The starting design is a nanobody set against a largely helical face of a YutG/PgpA domain-containing protein from candidate division MSBL1. Its CDR2 loop and nearby framework cover the target's Ile113-to-Phe129 region, CDR1 lies by the target's His107 and Leu109, and CDR3 reaches a cluster of acidic side chains. Nothing here has been made or tested in a lab: all structures and binding outcomes are computed.

Target (possibly one domain of the protein): MGKCVRKACKESLKSCGFNPGRSLAKRLEEREISYDEILDTAEEAFVKNPSFEEGDVRKKLEEELEDAFKDANLASLILSGLRLEEDGKYGLIPNLPNEVFKSDPVHLLADEIIGMRIANYINGSKGIFEFERIDRNKPGILGKLGPFLDDVIGGLIGGICSRAYERRNQNENS

Starting binder: QVQLQESGGGLVQPGGSLRLSCAASGTTYIPILMGWYRQAPGKERELVASIFDEDLIAYAESVEGRFTISRDNVKNTLYLQMNSLKPEDTAMYYCRDRPTDSWGQGTQVTVSS

In silico complex, binder last:
Amino acid sequence: MGKCVRKACKESLKSCGFNPGRSLAKRLEEREISYDEILDTAEEAFVKNPSFEEGDVRKKLEEELEDAFKDANLASLILSGLRLEEDGKYGLIPNLPNEVFKSDPVHLLADEIIGMRIANYINGSKGIFEFERIDRNKPGILGKLGPFLDDVIGGLIGGICSRAYERRNQNENS
Amino acid sequence: QVQLQESGGGLVQPGGSLRLSCAASGTTYIPILMGWYRQAPGKERELVASIFDEDLIAYAESVEGRFTISRDNVKNTLYLQMNSLKPEDTAMYYCRDRPTDSWGQGTQVTVSS
């Protein structure tokens, strides 16, 4: 058990009897947040740019989302929001009764902090900028999510949109 | 019920500078998640700069390097220092408290020769 949980032991986790097989995409899908809904929302939120040809936007966003989903740090941040959303609904967050949580309280800033840090982790200040822009209108699935989930998914979308935008002229084989 | 009041706009020549202020009052919390927006005639209101707790700052690409957002937590005042102003910066400028989605009435910035 000790060696299997050490940082250097992650490739041997299956040999220790752990099964890390559930992807971030699967974890989100179990909460009714599908991979395609994230892409649909990201495409809706994406800033129109004449340098993108029709169809290229979704392809670039899919590439960025796929890369983001391979990152354990990002998975940890998103799952923290998922857990907090569930705990908030049941009044399990200390000093935050569930009826207050359901009212989307203006003094709860933890959701914004997590979402902004996700966006910043993915693409720095440009990720934060896109997250802030998207948060105002809450396109697609973001309008259907609770306080923590709309921010962690919004931060993810802001991050990948900004990264796709920055890479709009890059040759992937150069 | 946060109340926001912008000031500092005016007429300025290209290349000039202005400093906008947004005073926040009527709140039981410190409004640390704020931003500046602008709306030119015939256009939609757009984000210019945002700040959270002074370490997470973002700018629109068109103003990066020329504008600086900052705030004074003691005075509950948000600032936008605008340097190297261009005619394209002409707009009504609004501050916003994001958690309450509250807006000020705006201050006009006009950049013309």

Numbering runs sequentially along each chain, without an antibody scheme. Every swap is in the binder, and each candidate is compared with its parent sequence, the best design so far.

## Candidate 1

Q: With Tyr29 to Gly and Arg96 to Pro, which way does binding move?

A: Downward, by prediction, and no reliable pose emerges. In the parent, CDR1's Tyr29 rests on the target's His107, while CDR3's Arg96 grazes the target's Arg136. Glycine removes the ring and proline restricts the backbone; either could matter.

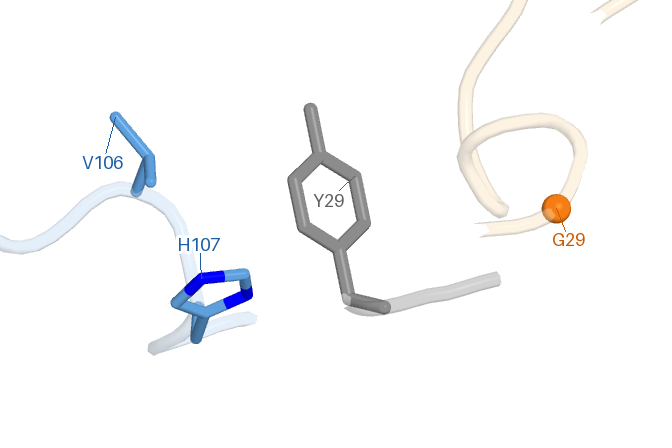
Tyr29 to Gly, overlaid on the parent's pose near Val106 and His107, with the old side chain gray, the new one orange and target residues blue. Throughout, dashed lines are the polar contacts of just the one model drawn; the text goes by what most predictions agree on, which may be fewer bonds.

## Candidate 2

Q: After Asp55 to Gly and Ala58 to Ile, does the binder attach better?

A: No, it is predicted to attach less well, and its placement is uncertain. Both swaps are in CDR2. Glycine cannot keep Asp55's salt bridge to the target's Arg117, and isoleucine may crowd the spot where Ala58 meets the target's Ile128 and Phe129.

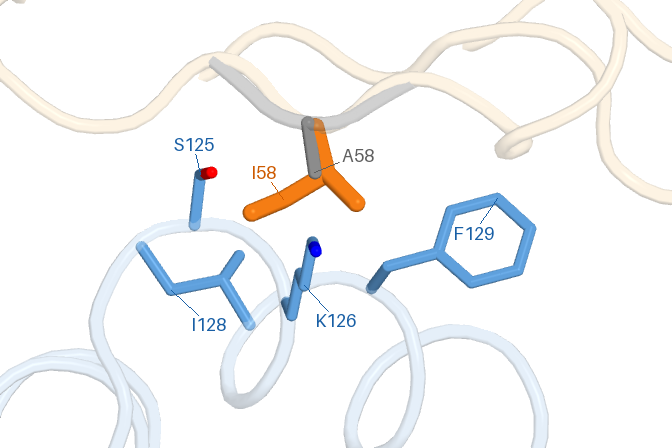
Ala58 to Ile, overlaid on the parent's pose near the target's Ser125, Lys126, Ile128 and Phe129.

## Candidate 3

Q: Do Thr28 to Tyr and Asp55 to Val leave binding better or worse?

A: Worse, the model says, with no dependable pose. CDR1's Thr28 only brushes the target's His107, so losing the charge that pairs with the target's Arg117 seems the likelier cause, though the new ring could contribute.

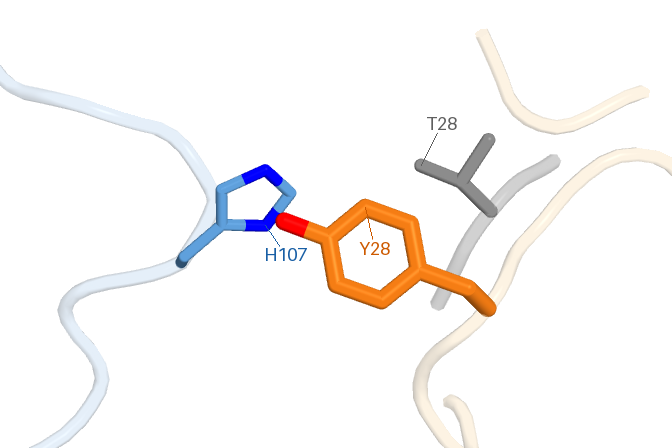
Thr28 to Tyr beside the target's His107.

## Candidate 4

Q: Would Ser50 to Asn and Tyr59 to Phe hurt binding?

A: Yes, they are predicted to hurt, leaving the pose unresolved. In CDR2, Ser50 sits against the target's Glu132 and Tyr59 skims its Phe129. These contacts do not explain why such modest swaps lose ground.

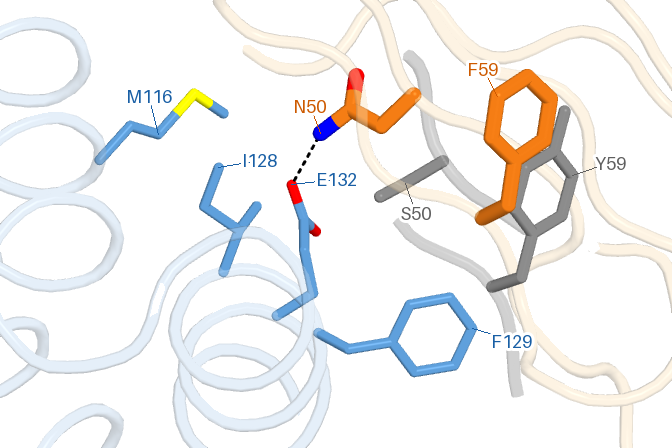
Ser50 to Asn and Tyr59 to Phe near the target's Ile128, Phe129 and Glu132.

## Candidate 5

Q: Which direction does binding take with Tyr29 to Asp and Arg98 to Thr?

A: Predicted binding deteriorates, and the binder finds no clear position. CDR3's Arg98 forms salt bridges with the target's Glu112, Glu132 and Asp135, which a short, neutral threonine cannot replace. The binder also loses its ring against the target's His107.

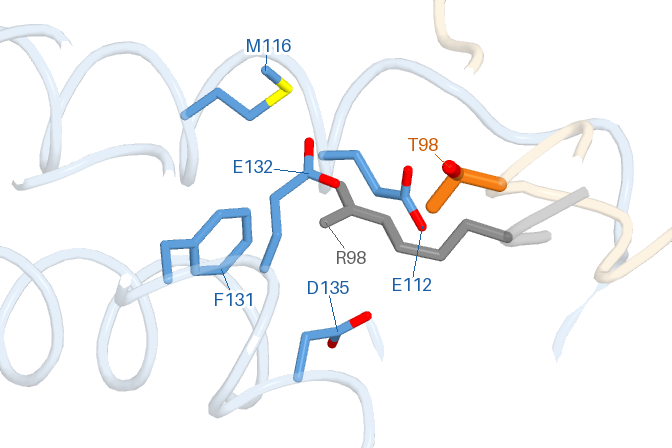
Arg98 to Thr by the target's Glu112, Glu132 and Asp135.

## Candidate 6

Q: Does the binder hold on better after Asp55 to Glu and Arg98 to Lys?

A: Yes, it is expected to attach better. Both swaps preserve charge. Glu55 still pairs with the target's Arg117, while Lys98 keeps the salt bridges to the target's Glu112, Glu132 and Asp135 and now lies snugly against each. Elsewhere, the binder's Glu64 gains a salt bridge to the target's Lys126, and Ser50 eases off the target's Glu132. A closer fit may explain the gain, but neither swap can be credited alone. Both carry forward into the new parent sequence.

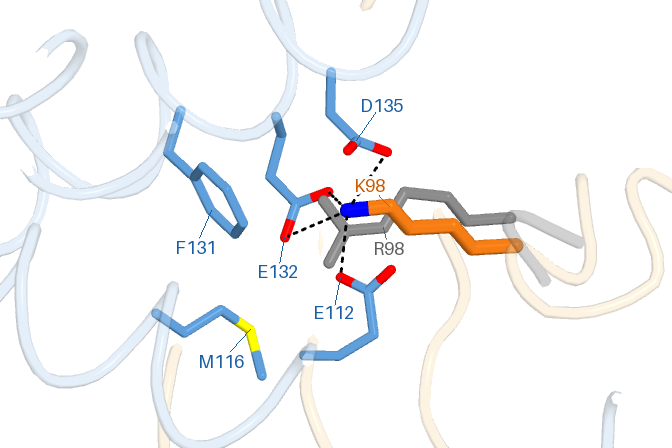
Arg98 to Lys by the target's Glu112, Glu132 and Asp135.

## Candidate 7

Q: Is binding better or worse with Leu56 to Tyr and Lys98 to Leu?

A: Far worse, by prediction, with no trustworthy pose. CDR2's Leu56 nestles against the target's Met116, Arg117 and Ile128, where tyrosine may be too bulky. Leucine at 98 leaves the target's acidic cluster without its positive partner.

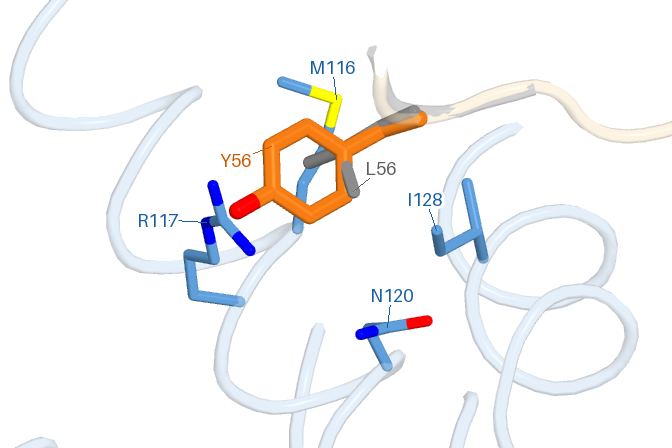
Leu56 to Tyr, overlaid on the parent's pose near the target's Met116, Arg117, Asn120 and Ile128.

## Candidate 8

Q: Would Ile32 to Phe and Leu56 to Val weaken the hold?

A: Yes, the predicted loss is large, and the pose is in doubt. CDR1's Ile32 leans on the target's Leu109, and valine at 56 has less reach toward the target's Met116 and Ile128. Both new residues are hydrophobic, which suggests that shape matters too.

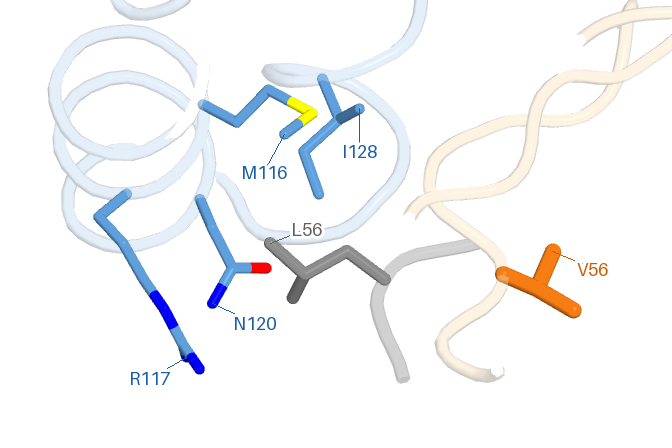
Leu56 to Val, overlaid on the parent's pose near the target's Met116, Arg117, Asn120 and Ile128.

## Candidate 9

Q: Where does binding go with Lys98 to Tyr and Thr100 to Ala?

A: Sharply downward in the model, which cannot place the binder with confidence. Tyrosine brings no charge to the target's acidic cluster, and alanine trims the CDR3 side chain that touches the target's Val106. The missing charge is a recurring suspect.

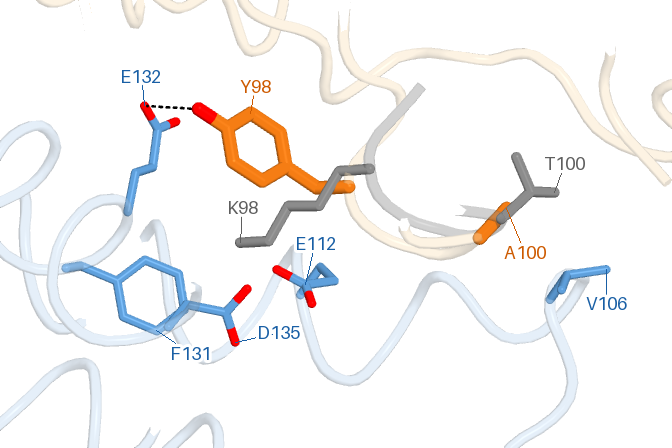
Lys98 to Tyr and Thr100 to Ala near the target's Val106, Glu112, Glu132 and Asp135.

## Candidate 10

Q: Do Leu33 to Pro and Phe52 to His make the binder attach better?

A: No, predicted attachment weakens and no firm pose appears. CDR1's Leu33 contacts the target's Glu112 and Met116, and CDR2's Phe52 covers its Ile113 and Met116. Proline may distort the backbone, while polar histidine may suit that greasy patch poorly.

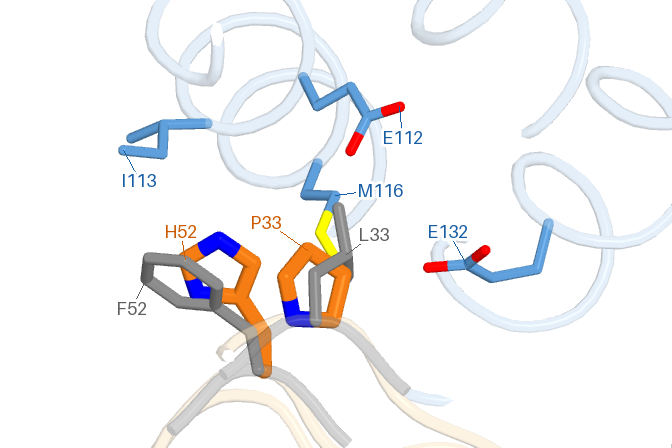
Leu33 to Pro and Phe52 to His near the target's Glu112, Ile113 and Met116.

## Candidate 11

Q: Do Leu56 to Phe and Tyr59 to Arg leave binding better or worse than the parent's?

A: Worse, as computed, with the placement unsettled. Tyr59 has only a glancing contact with the target's Phe129. Leu56 is more involved, and a rigid ring may fit badly among the target's Met116, Arg117 and Ile128, although the added charge could also matter.

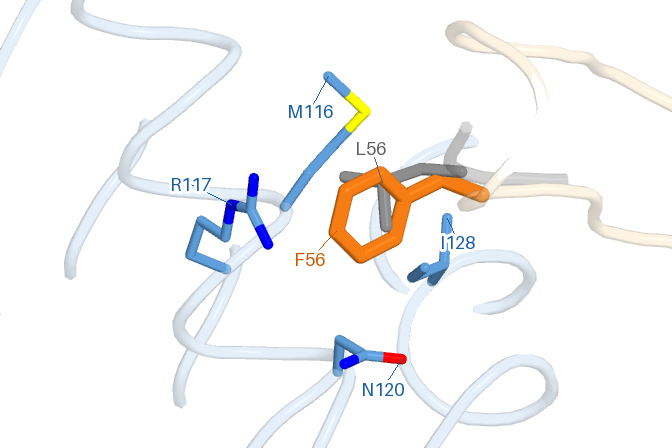
Leu56 to Phe among the target's Met116, Arg117, Asn120 and Ile128.

## Candidate 12

Q: Would Ile32 to Arg and Ala58 to Ile harm binding?

A: Yes, they are predicted to hurt badly, and no convincing pose remains. Arginine puts a charge where Ile32 meets the target's nonpolar Leu109. Isoleucine at 58 again adds bulk beside the target's Ile128 and Phe129, where room may be scarce.

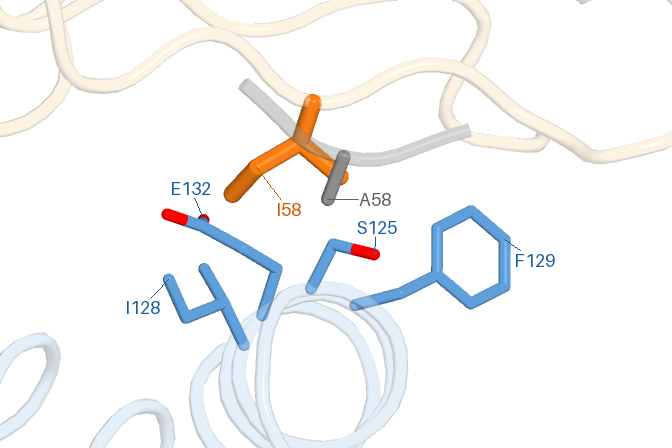
Ala58 to Ile near the target's Ser125, Ile128 and Phe129.

## Candidate 13

Q: How does binding shift with Leu33 to Met and Glu55 to Val?

A: It shifts downward in the prediction, without a reliable pose. Methionine is a mild substitute for the leucine against the target's Glu112 and Met116. Valine removes the salt bridge to the target's Arg117, plausibly the greater loss.

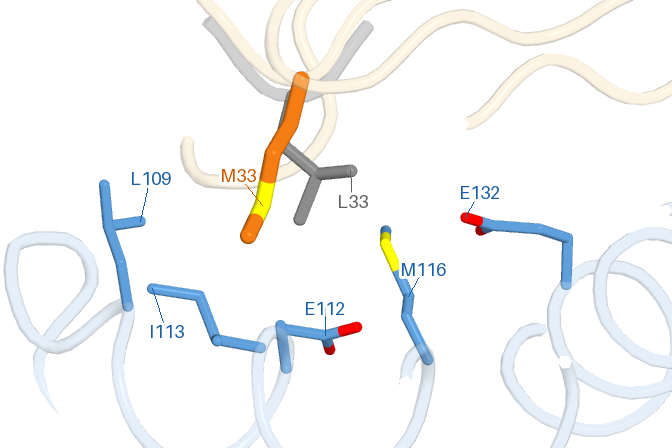
Leu33 to Met near the target's Leu109, Glu112, Ile113 and Met116.

## Candidate 14

Q: After Phe52 to Leu and Ala58 to Gly, is attachment better?

A: Yes, modelled attachment improves. Leu52 keeps the hydrophobic contact with the target's Ile113 and Met116, while Gly58 only grazes the target's Ser125, Ile128 and Phe129. Its neighbors, Ile57 and Tyr59, gain backbone hydrogen bonds to the target's Ser125, though the binder's Pro99 leaves the target's Leu109. Smaller side chains may let CDR2 settle closer. Both swaps join the parent sequence.

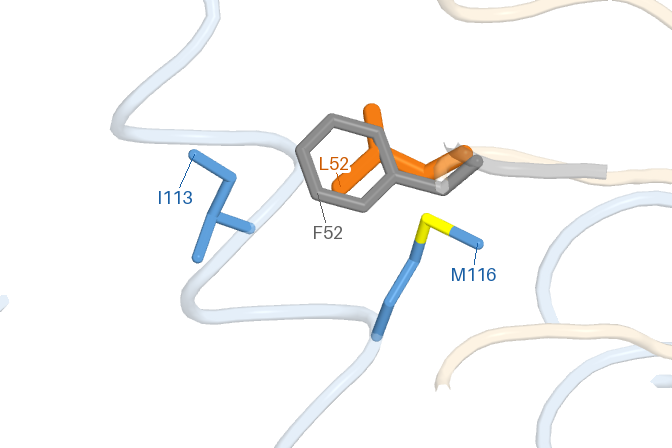
Phe52 to Leu against the target's Ile113 and Met116.

## Candidate 15

Q: Better or worse: Ser50 to Val with Tyr59 to Val?

A: Better, by prediction. Position 50 touches the target's Glu132 both before and after the swap, and valine may fill that space more fully. Val59 gives up the backbone hydrogen bond to the target's Ser125, keeping only light contact with it and with Phe129. The contacts offer no clear reason for the gain, but both swaps carry forward.

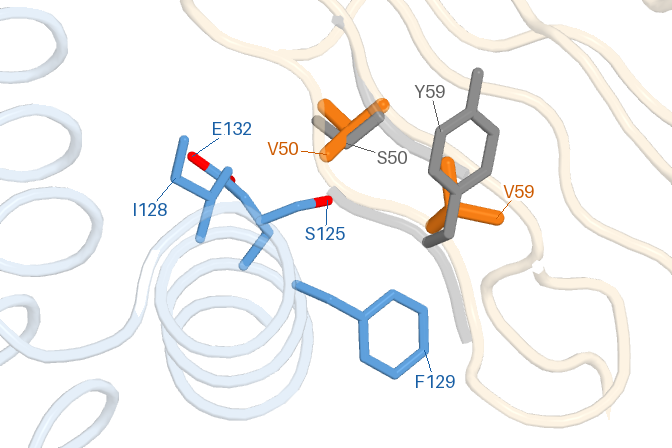
Ser50 to Val and Tyr59 to Val near the target's Ser125, Ile128, Phe129 and Glu132.

## Candidate 16

Q: Would Tyr29 to Ile and Leu33 to Thr hurt how the binder sticks?

A: Yes, they are expected to hurt. Tyr29 by now just brushes the target's Val106, and Ile29 makes no lasting contact. Thr33 adds a hydrogen bond to the target's Glu112 but loses leucine's contact with its Met116, while the binder's Pro99 moves from the target's Val106 to Leu109. The new bond may not repay the lost hydrophobic contact.

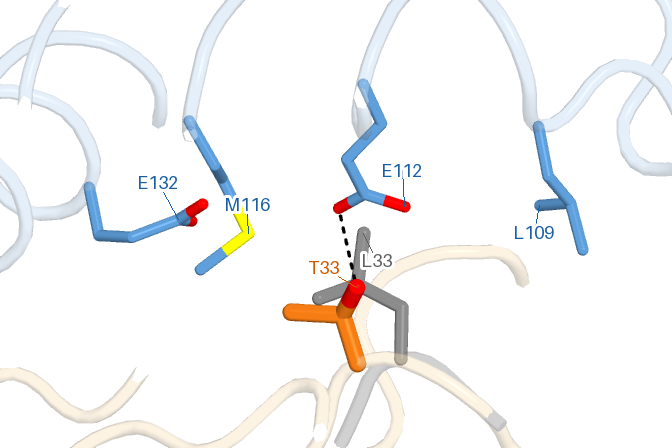
Leu33 to Thr near the target's Leu109, Glu112 and Met116.

## The final design

Candidate 15 is the best overall, with a confidently modelled interface and far better predicted binding than the start. It carries Ser50 to Val, Phe52 to Leu, Asp55 to Glu, Ala58 to Gly, Tyr59 to Val and Arg98 to Lys.

Final binder: QVQLQESGGGLVQPGGSLRLSCAASGTTYIPILMGWYRQAPGKERELVAVILDEELIGVAESVEGRFTISRDNVKNTLYLQMNSLKPEDTAMYYCRDKPTDSWGQGTQVTVSS

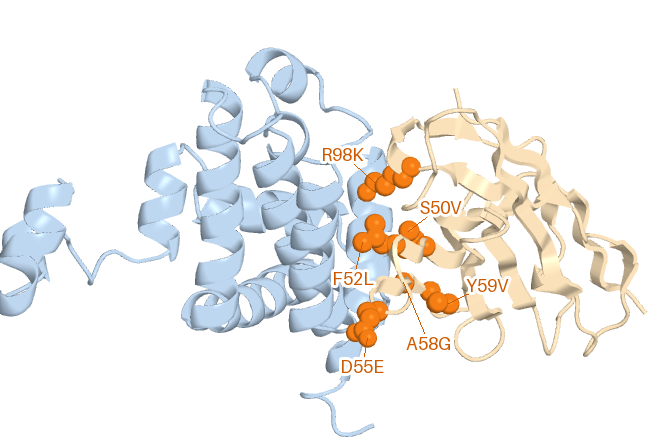
The final complex, with the target pale blue, the binder pale orange and side chains that differ from the start as orange spheres.

## What this target wants

Swaps come in pairs, so single-position lessons are inferences. The predictions favor a positive charge at binder position 98, lysine in the best design, facing the target's Glu112, Glu132 and Asp135. They also favor an acid at 55, although its salt bridge to the target's Arg117 is not among the final model's main contacts.

Around these, they favor medium-sized aliphatic side chains: Ile32 on the target's Leu109, Leu33, Leu52 and Leu56 around its Met116, and Val50 against its Glu132. Glycine at 58 and valine at 59 accompany a backbone hydrogen bond from Ile57 to the target's Ser125. The binder's Pro99 and Thr100 cover the target's Val106, Leu47 and Ala60 meet its Phe129, and Tyr37 and Trp103 meet its Arg136.

The predictions argue against neutral residues at binder positions 55 and 98, added bulk at 58, rings or a shorter chain at 56, and replacing Ile32 or Leu33.